Engineer: The target is an SCP-2 sterol transfer family protein from Actinomycetota: MEKYPFLSPEWIERVRDIRQAYSVQSDTPSVDVAIRMNQIVTDVPFGDSEVKIYIDSSEGFIDIELGELEDAEITIRIDYETAKSIFVDLDFQVAMTAFMAGKIRVTGDFTKLIALQSAFSPESLSPNEIVAKIKDLTS

The starting design is an 83-residue minibinder: GPERRAYIAQVYSYFLILMAIEDPEDAEELLRQFEDFIREKGLDAMEVYRRLKELVRKYGIDETREDVEMVLDRIRRLAREQQ

Predicted structure:
């Protein structure tokens, strides 16, 4: 099975392929809260050491792409290894530790992040096929 | 019950995001919203305080850190108001 570095351009393309395949199978939104968010990922072990991605769920489906939104409601700054542990490994204990240690920085409309985080509590999220496929293709 | 668990999860969400906010004015606004949440949902502020102290201890966070201390002190004051 081929694996791609987290947040590499090819990784983004493979994640898009997965999202699009599941979008055809289901029109059910992944999250109730519409959000437009930029993430600045630092200490990336390749390229320019920094990757900007955006997450847009304003139309009921989650889009994740390289780049940034001019009208993002929230900006998050987080280092690469922490982001990988949270978003690929789904290690919620690492997520709590990172927040508490100040390794994640938030600016903008934090009230939307409160609503979003509550929707993604461990009891609200079940491992699903999309999450497993993304993890399997990530190095 | 399930409703109480959801409120406790949201308590942790408020606290975690407070630890991540860079702007002091935004942090103060979120802290006011957190206090309002505790009041509006009828939560026991002393229990909230104890749970947050336990969380801080569990994850090895320095309780003397100014942002942590400020939040804990605000919740303790709210607990005294409820008495």

How does it sit?

Analyst: Every structure and binding outcome here is a computational prediction, not a measurement. The binder's first helix lays Tyr14, Phe15, Leu16, Ile17 and Ala20 across a hydrophobic target surface of Met96, Phe99, Met100, Val106, Leu113 and Ile114. Binder Ala20 and Glu22 hydrogen-bond, backbone to backbone, with Val106 on a target strand. The binder's Ile21 and second helix cover target Phe110, while its third helix meets target Gln93, Met96, Thr97 and Met100.

Engineer: Is a design with histidine in place of Ile21 and isoleucine in place of Leu55 a poorer binder than this baseline?

Analyst: Yes, it is predicted to be poorer. Loop residue Ile21 rests on target Phe110 and third-helix Leu55 on target Met96, but the variant cannot be placed reliably. Histidine's polarity or isoleucine's different branching could be responsible.

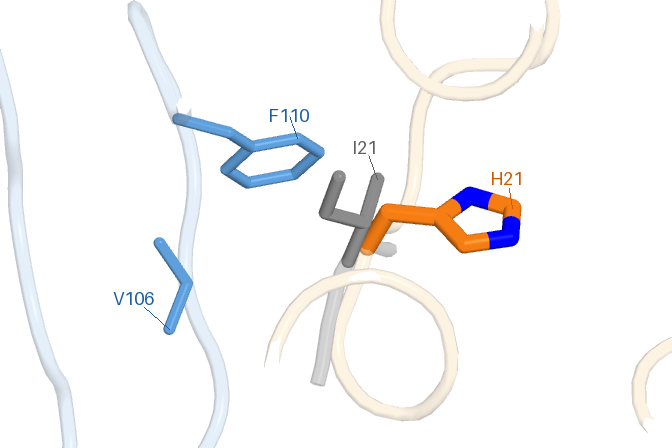
Histidine in place of Ile21 near target Val106 and Phe110, with the old side chain gray, the new one orange and target residues blue. Dashes in these pictures mark polar contacts in a single prediction; some don't hold up in repeat predictions, and the text doesn't count them.

Engineer: Does lysine in place of Arg5, with glycine in place of Met19, compromise binding?

Analyst: Yes, it compromises predicted binding. In the first helix, Lys5 loses arginine's salt bridge to target Glu123. Met19 only grazes target Phe99, Met100, Gly102 and Arg105, and Gly19 gains a backbone hydrogen bond to that arginine. However, binder Val56 leaves target Met100, and flexible glycine may loosen the helix.

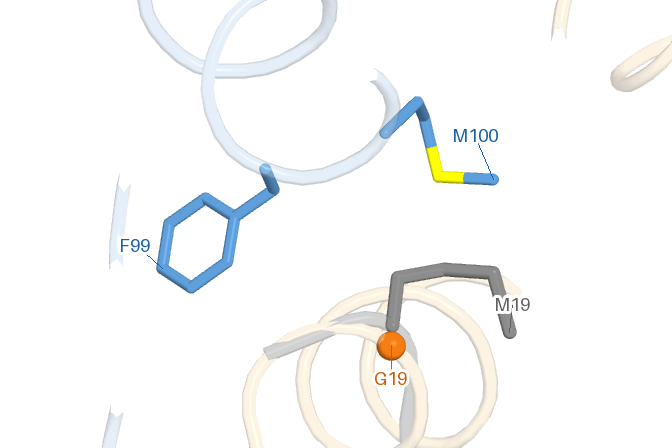
Glycine in place of Met19 near target Phe99 and Met100.

Engineer: Tell me if glutamate in place of Ile17, with glutamine in place of Met19, compromises binding.

Analyst: Yes, modelled binding is severely compromised, with no dependable pose. Ile17 normally nestles against target Leu113 and Ile114. Burying a charge there is the likely cost, though Gln19 may contribute.

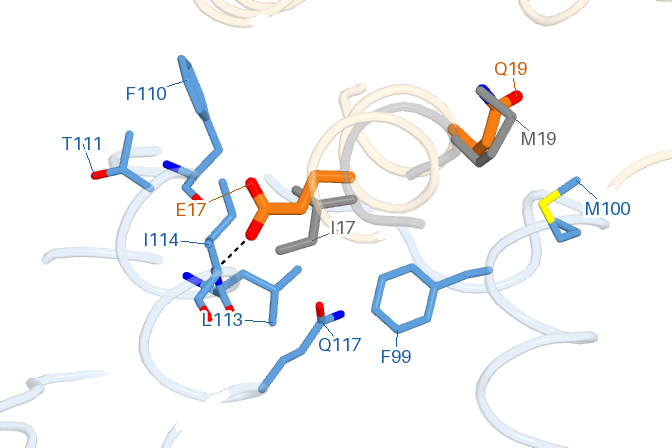
Glutamate in place of Ile17 and glutamine in place of Met19 near target Phe99, Met100, Leu113 and Ile114.

Engineer: Does asparagine in place of Arg5, with phenylalanine in place of Tyr59, hurt binding?

Analyst: No, predicted binding is essentially unchanged, and the baseline stays. On the third helix, Phe59 keeps tyrosine's packing against target Gln93, Met96 and Thr97, while Asn5 gives up the bridge to target Glu123. Neither the hydroxyl nor that bridge seems essential.

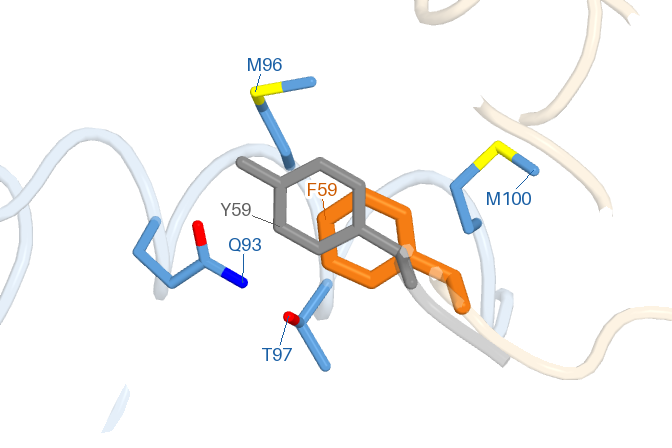
Phenylalanine in place of Tyr59 near target Gln93, Met96 and Thr97.

Engineer: How would asparagine in place of Ile21 and methionine in place of Leu55 change the interaction?

Analyst: They are expected to weaken it greatly. The original residues cover target Phe110 and Met96, whereas the variant finds no convincing position. Methionine remains hydrophobic, so polar asparagine is the likelier culprit.

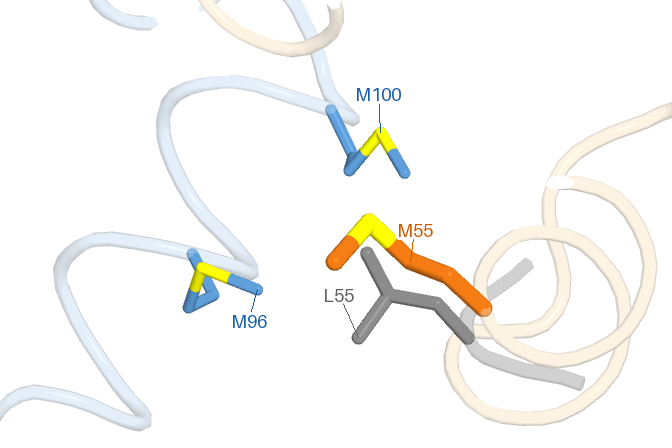
Methionine in place of Leu55 near target Met96 and Met100.

Engineer: Is the design with aspartate in place of Tyr7 and leucine in place of Ile21 a poorer binder?

Analyst: No, it is predicted to bind better and becomes the baseline. Leu21 keeps target Phe110, adds packing against target Val106 and makes a backbone hydrogen bond to target Arg105. Its shape may suit the strand better. Position 7 makes no lasting contact either way, but an indirect contribution remains possible.

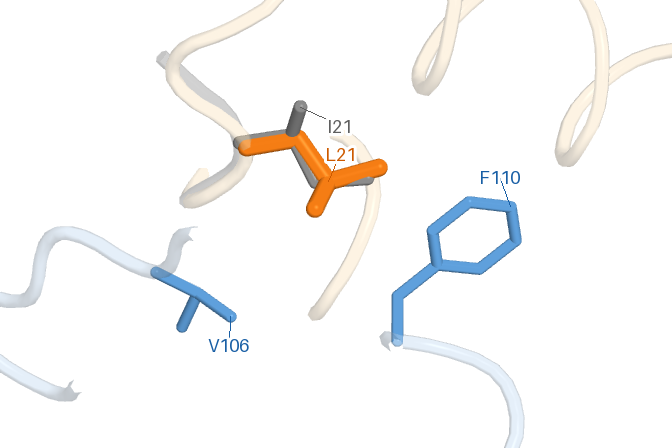
Leucine in place of Ile21 near target Val106 and Phe110.

Engineer: Does lysine in place of Glu29, with proline in place of Leu55, compromise binding relative to that baseline?

Analyst: Yes, computed binding suffers. Second-helix Lys29 only brushes target Phe110, where glutamate packs, and position 55 shifts from target Met100 to Met96. Binder Leu16 also loses target Met100, and binder Met19 and Glu22 lose their backbone bonds to the strand. Proline may distort the third helix and displace its neighbours.

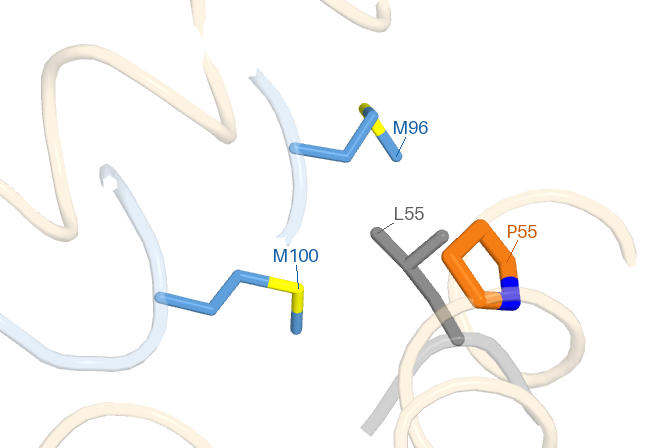
Proline in place of Leu55 near target Met96 and Met100.

Engineer: Tell me if glycine in place of Ala20 compromises binding.

Analyst: Yes, predicted binding is compromised. Gly20 keeps the backbone bond with target Val106 but loses alanine's packing against target Phe99 and Val106. This lone mutation suggests that the methyl group matters, by filling space and perhaps by steadying the helix.

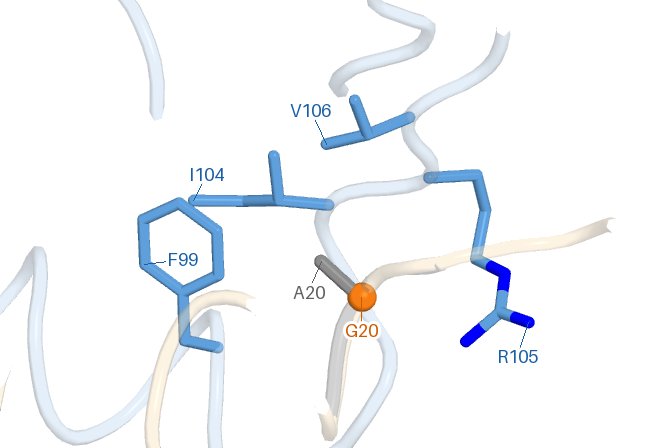
Glycine in place of Ala20 near target Phe99 and Val106.

Engineer: Does arginine in place of Gln10, with alanine in place of Ser13, hurt binding?

Analyst: No, it is predicted to help, and both mutations join the baseline. Position 10 trades a hydrogen bond to target Ser118 for packing against target Ile114. Ala13 still lies against target Gln117, without serine's hydrogen bond. Added nonpolar contact and a steadier first helix may outweigh the lost bonds.

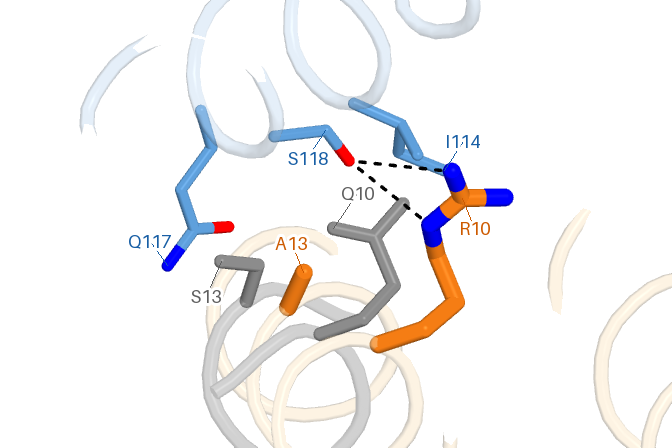
Arginine in place of Gln10 and alanine in place of Ser13 near target Ile114, Gln117 and Ser118.

Engineer: How would aspartate in place of Phe15 and lysine in place of Leu21 change the interaction?

Analyst: They would weaken it sharply in the prediction, leaving no trustworthy pose. Phe15 covers target Met100, and Leu21 covers target Val106 and Phe110. Both mutations bring charge to greasy surfaces, where shedding water is probably too costly.

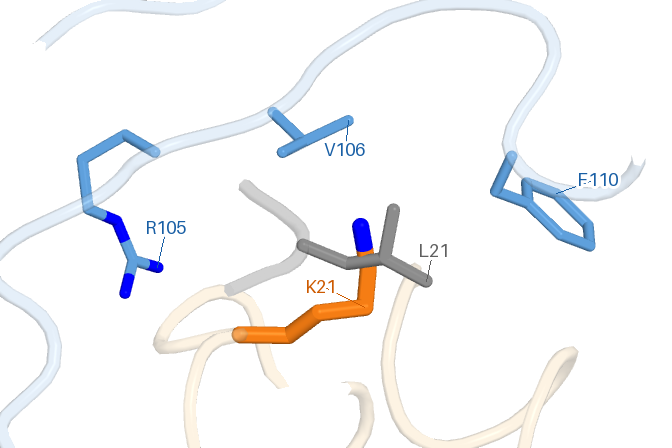
Lysine in place of Leu21, overlaid on the baseline pose, near target Arg105, Val106 and Phe110.

Engineer: Is a design with lysine in place of Ala20 and phenylalanine in place of Glu63 a poorer binder?

Analyst: Yes, it is predicted to be far poorer, and its placement is uncertain. Loop residue Glu63 has no stable target contact to lose. Suspicion therefore falls on long, charged lysine in alanine's spot against target Phe99 and Val106.

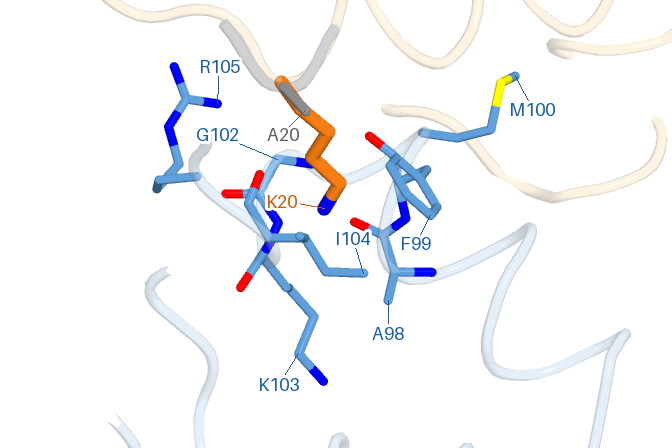
Lysine in place of Ala20, overlaid on the baseline pose, near target Phe99, Ile104 and Arg105.

Engineer: Does aspartate in place of Ala20, alone, compromise binding?

Analyst: Yes, it badly compromises modelled binding, and no reliable pose emerges. Aspartate is short, but its charge probably cannot be buried beside target Phe99 and Val106, where the two backbones meet.

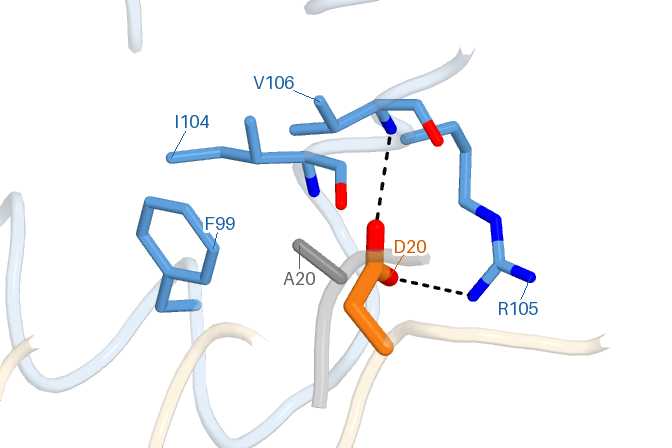
Aspartate in place of Ala20 near target Phe99 and Val106.

Engineer: Tell me if leucine in place of Asp26, with glutamate in place of Tyr59, compromises binding.

Analyst: Yes, binding is expected to weaken. Second-helix Leu26 touches target Phe110 as aspartate does. Glu59 keeps a hydrogen bond to target Gln93 and adds one to Thr97, but loses the ring's packing against target Gln93 and Met96. Binder Met19, Leu21 and Glu22 also lose backbone bonds to the strand. Polar contact may be a poor substitute for the ring.

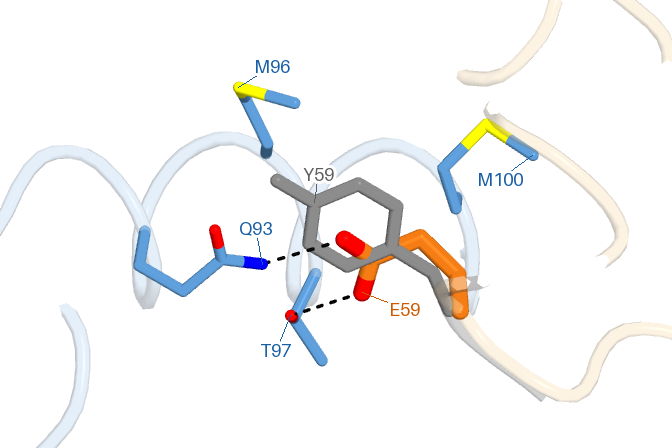
Glutamate in place of Tyr59 near target Gln93, Met96 and Thr97.

Engineer: Does proline in place of Ala20, with arginine in place of Pro24, hurt binding?

Analyst: Yes, it hurts predicted binding greatly, with no credible placement. Pro24, on the second helix, has no steady hold on the target. Proline at 20 plausibly bends the backbone that pairs with target Val106, although the pair leaves the cause unproven.

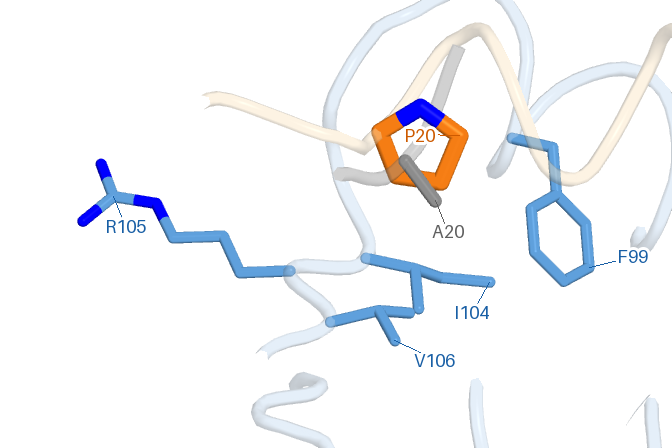
Proline in place of Ala20 near target Phe99 and Val106.

Engineer: How would alanine in place of Ile61 change the interaction?

Analyst: It is predicted to strengthen it, giving a new baseline. This loop position loses its packing against target Met100 and Ala101. Binder Leu16 and Met19 also leave target Met100, and Tyr59 leaves target Thr97. Binder Arg65 gains a hydrogen bond to target Phe99's backbone, despite nearing positively charged target Arg105. The smaller residue may let the loop settle, but the contacts don't fully explain the gain.

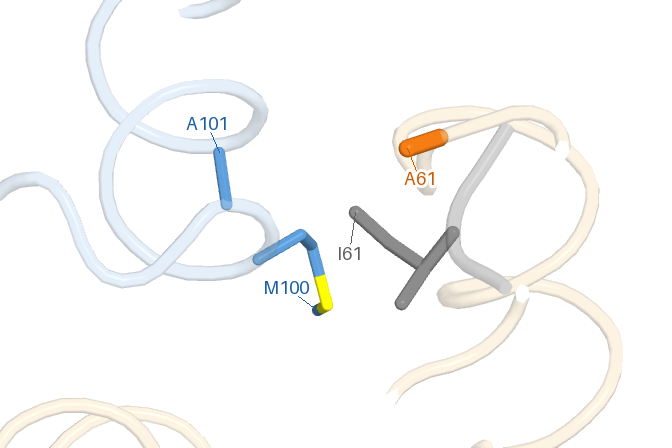
Alanine in place of Ile61 near target Met100 and Ala101.

Engineer: Is the design with alanine in place of Leu21 and glycine in place of Glu29 a poorer binder?

Analyst: No, it is computed to be equivalent, so the baseline stays. Ala21 loses target Val106 but keeps Phe110 and the backbone bond to Arg105. Gly29 leaves target Phe110, and binder Leu30 leaves target Ile114. Binder Ile17 now reaches Phe110, which may compensate.

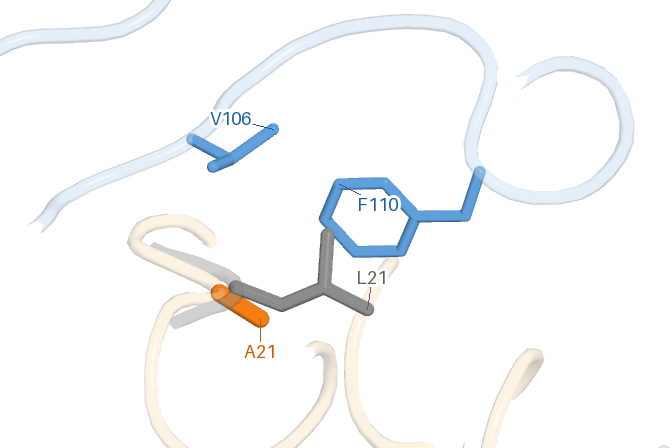
Alanine in place of Leu21 near target Val106 and Phe110.

Engineer: Does methionine in place of Ala13, with tyrosine in place of Ala20, compromise binding?

Analyst: Yes, predicted binding falls steeply, without a settled pose. Ala13 lies against target Gln117, and Ala20 against target Phe99 and Val106. Both mutations add bulk, and tyrosine especially could wedge the paired backbones apart.

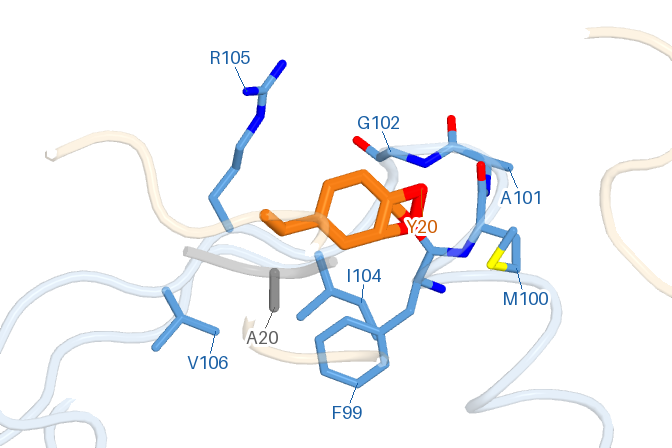
Tyrosine in place of Ala20 near target Phe99, Arg105 and Val106.

Engineer: Tell me if phenylalanine in place of Tyr14, with proline in place of Arg65, compromises binding.

Analyst: Yes, modelled binding is compromised. Phe14 preserves the contact with target Ile114. In the loop, Arg65 hydrogen-bonds to the backbones of target Phe99 and Met100, whereas proline has no donor and merely skims Met100. That is the likelier cause.

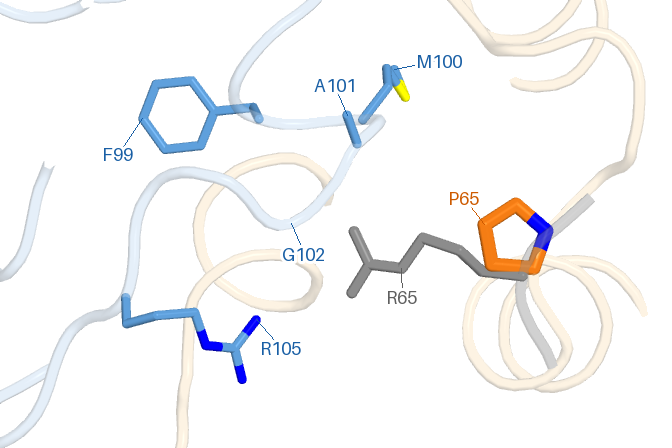
Proline in place of Arg65 near target Phe99, Met100 and Arg105.

Engineer: Does lysine in place of Leu55, with tyrosine in place of Arg65, hurt binding?

Analyst: Yes, it is predicted to hurt. Lys55 keeps target Met96 but loses Met100, Tyr65 makes no lasting contact, and binder Leu21 loses its bond to target Arg105. Removing Arg65's repulsion with Arg105 apparently cannot offset the lost packing and hydrogen bonds.

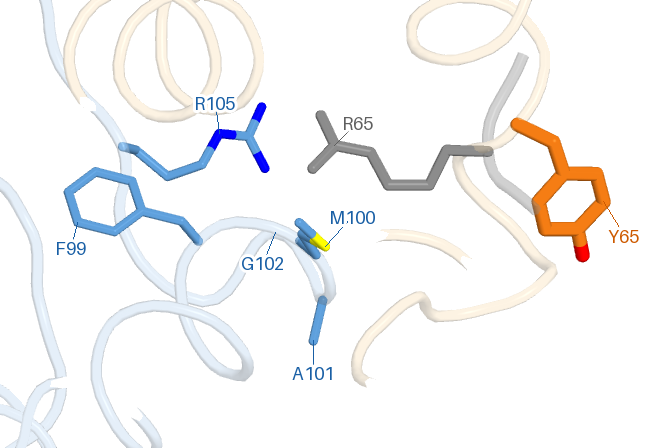
Tyrosine in place of Arg65 near target Phe99, Met100 and Arg105.

Engineer: Which design is best overall?

Analyst: The one carrying Asp7, Arg10, Ala13, Leu21 and Ala61. It is predicted to bind far better than the start, with a confidently modelled interface: GPERRADIARVYAYFLILMALEDPEDAEELLRQFEDFIREKGLDAMEVYRRLKELVRKYGADETREDVEMVLDRIRRLAREQQ

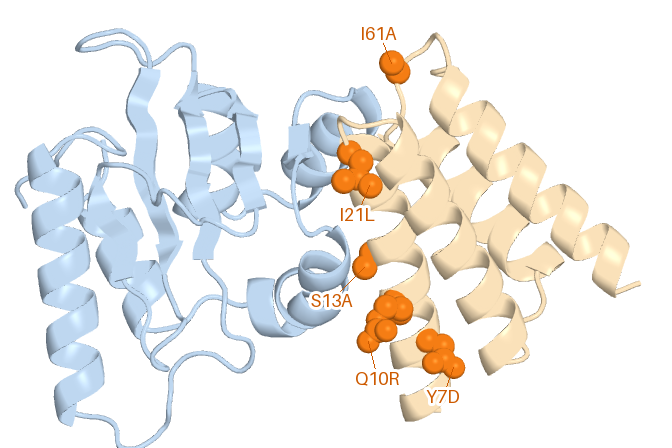
The final complex, with the target pale blue, the binder pale orange and side chains that differ from the start as orange spheres.

Engineer: What does this target want from a binder?

Analyst: The predictions favor hydrophobic packing around a short backbone pairing with target Val106. The clearest preference is alanine at binder position 20. Glycine and aspartate each weaken predicted binding alone, and designs with lysine, proline or tyrosine there fare very poorly.

The remaining evidence comes mostly from paired mutations. It favors nonpolar binder residues at 15, 17 and 21, facing target Met100, Ile114 and Phe110 respectively, with leucine or alanine workable at 21. It also favors Leu55 and an aromatic ring at 59 over target Met96, Arg10 together with Ala13, and Arg65 reaching the target's backbone. At 61, a single mutation favors alanine over isoleucine despite the lost packing.

Avoid charged or strongly polar side chains in the middle of the hydrophobic surface, bulk where the backbones meet, and proline at contact positions.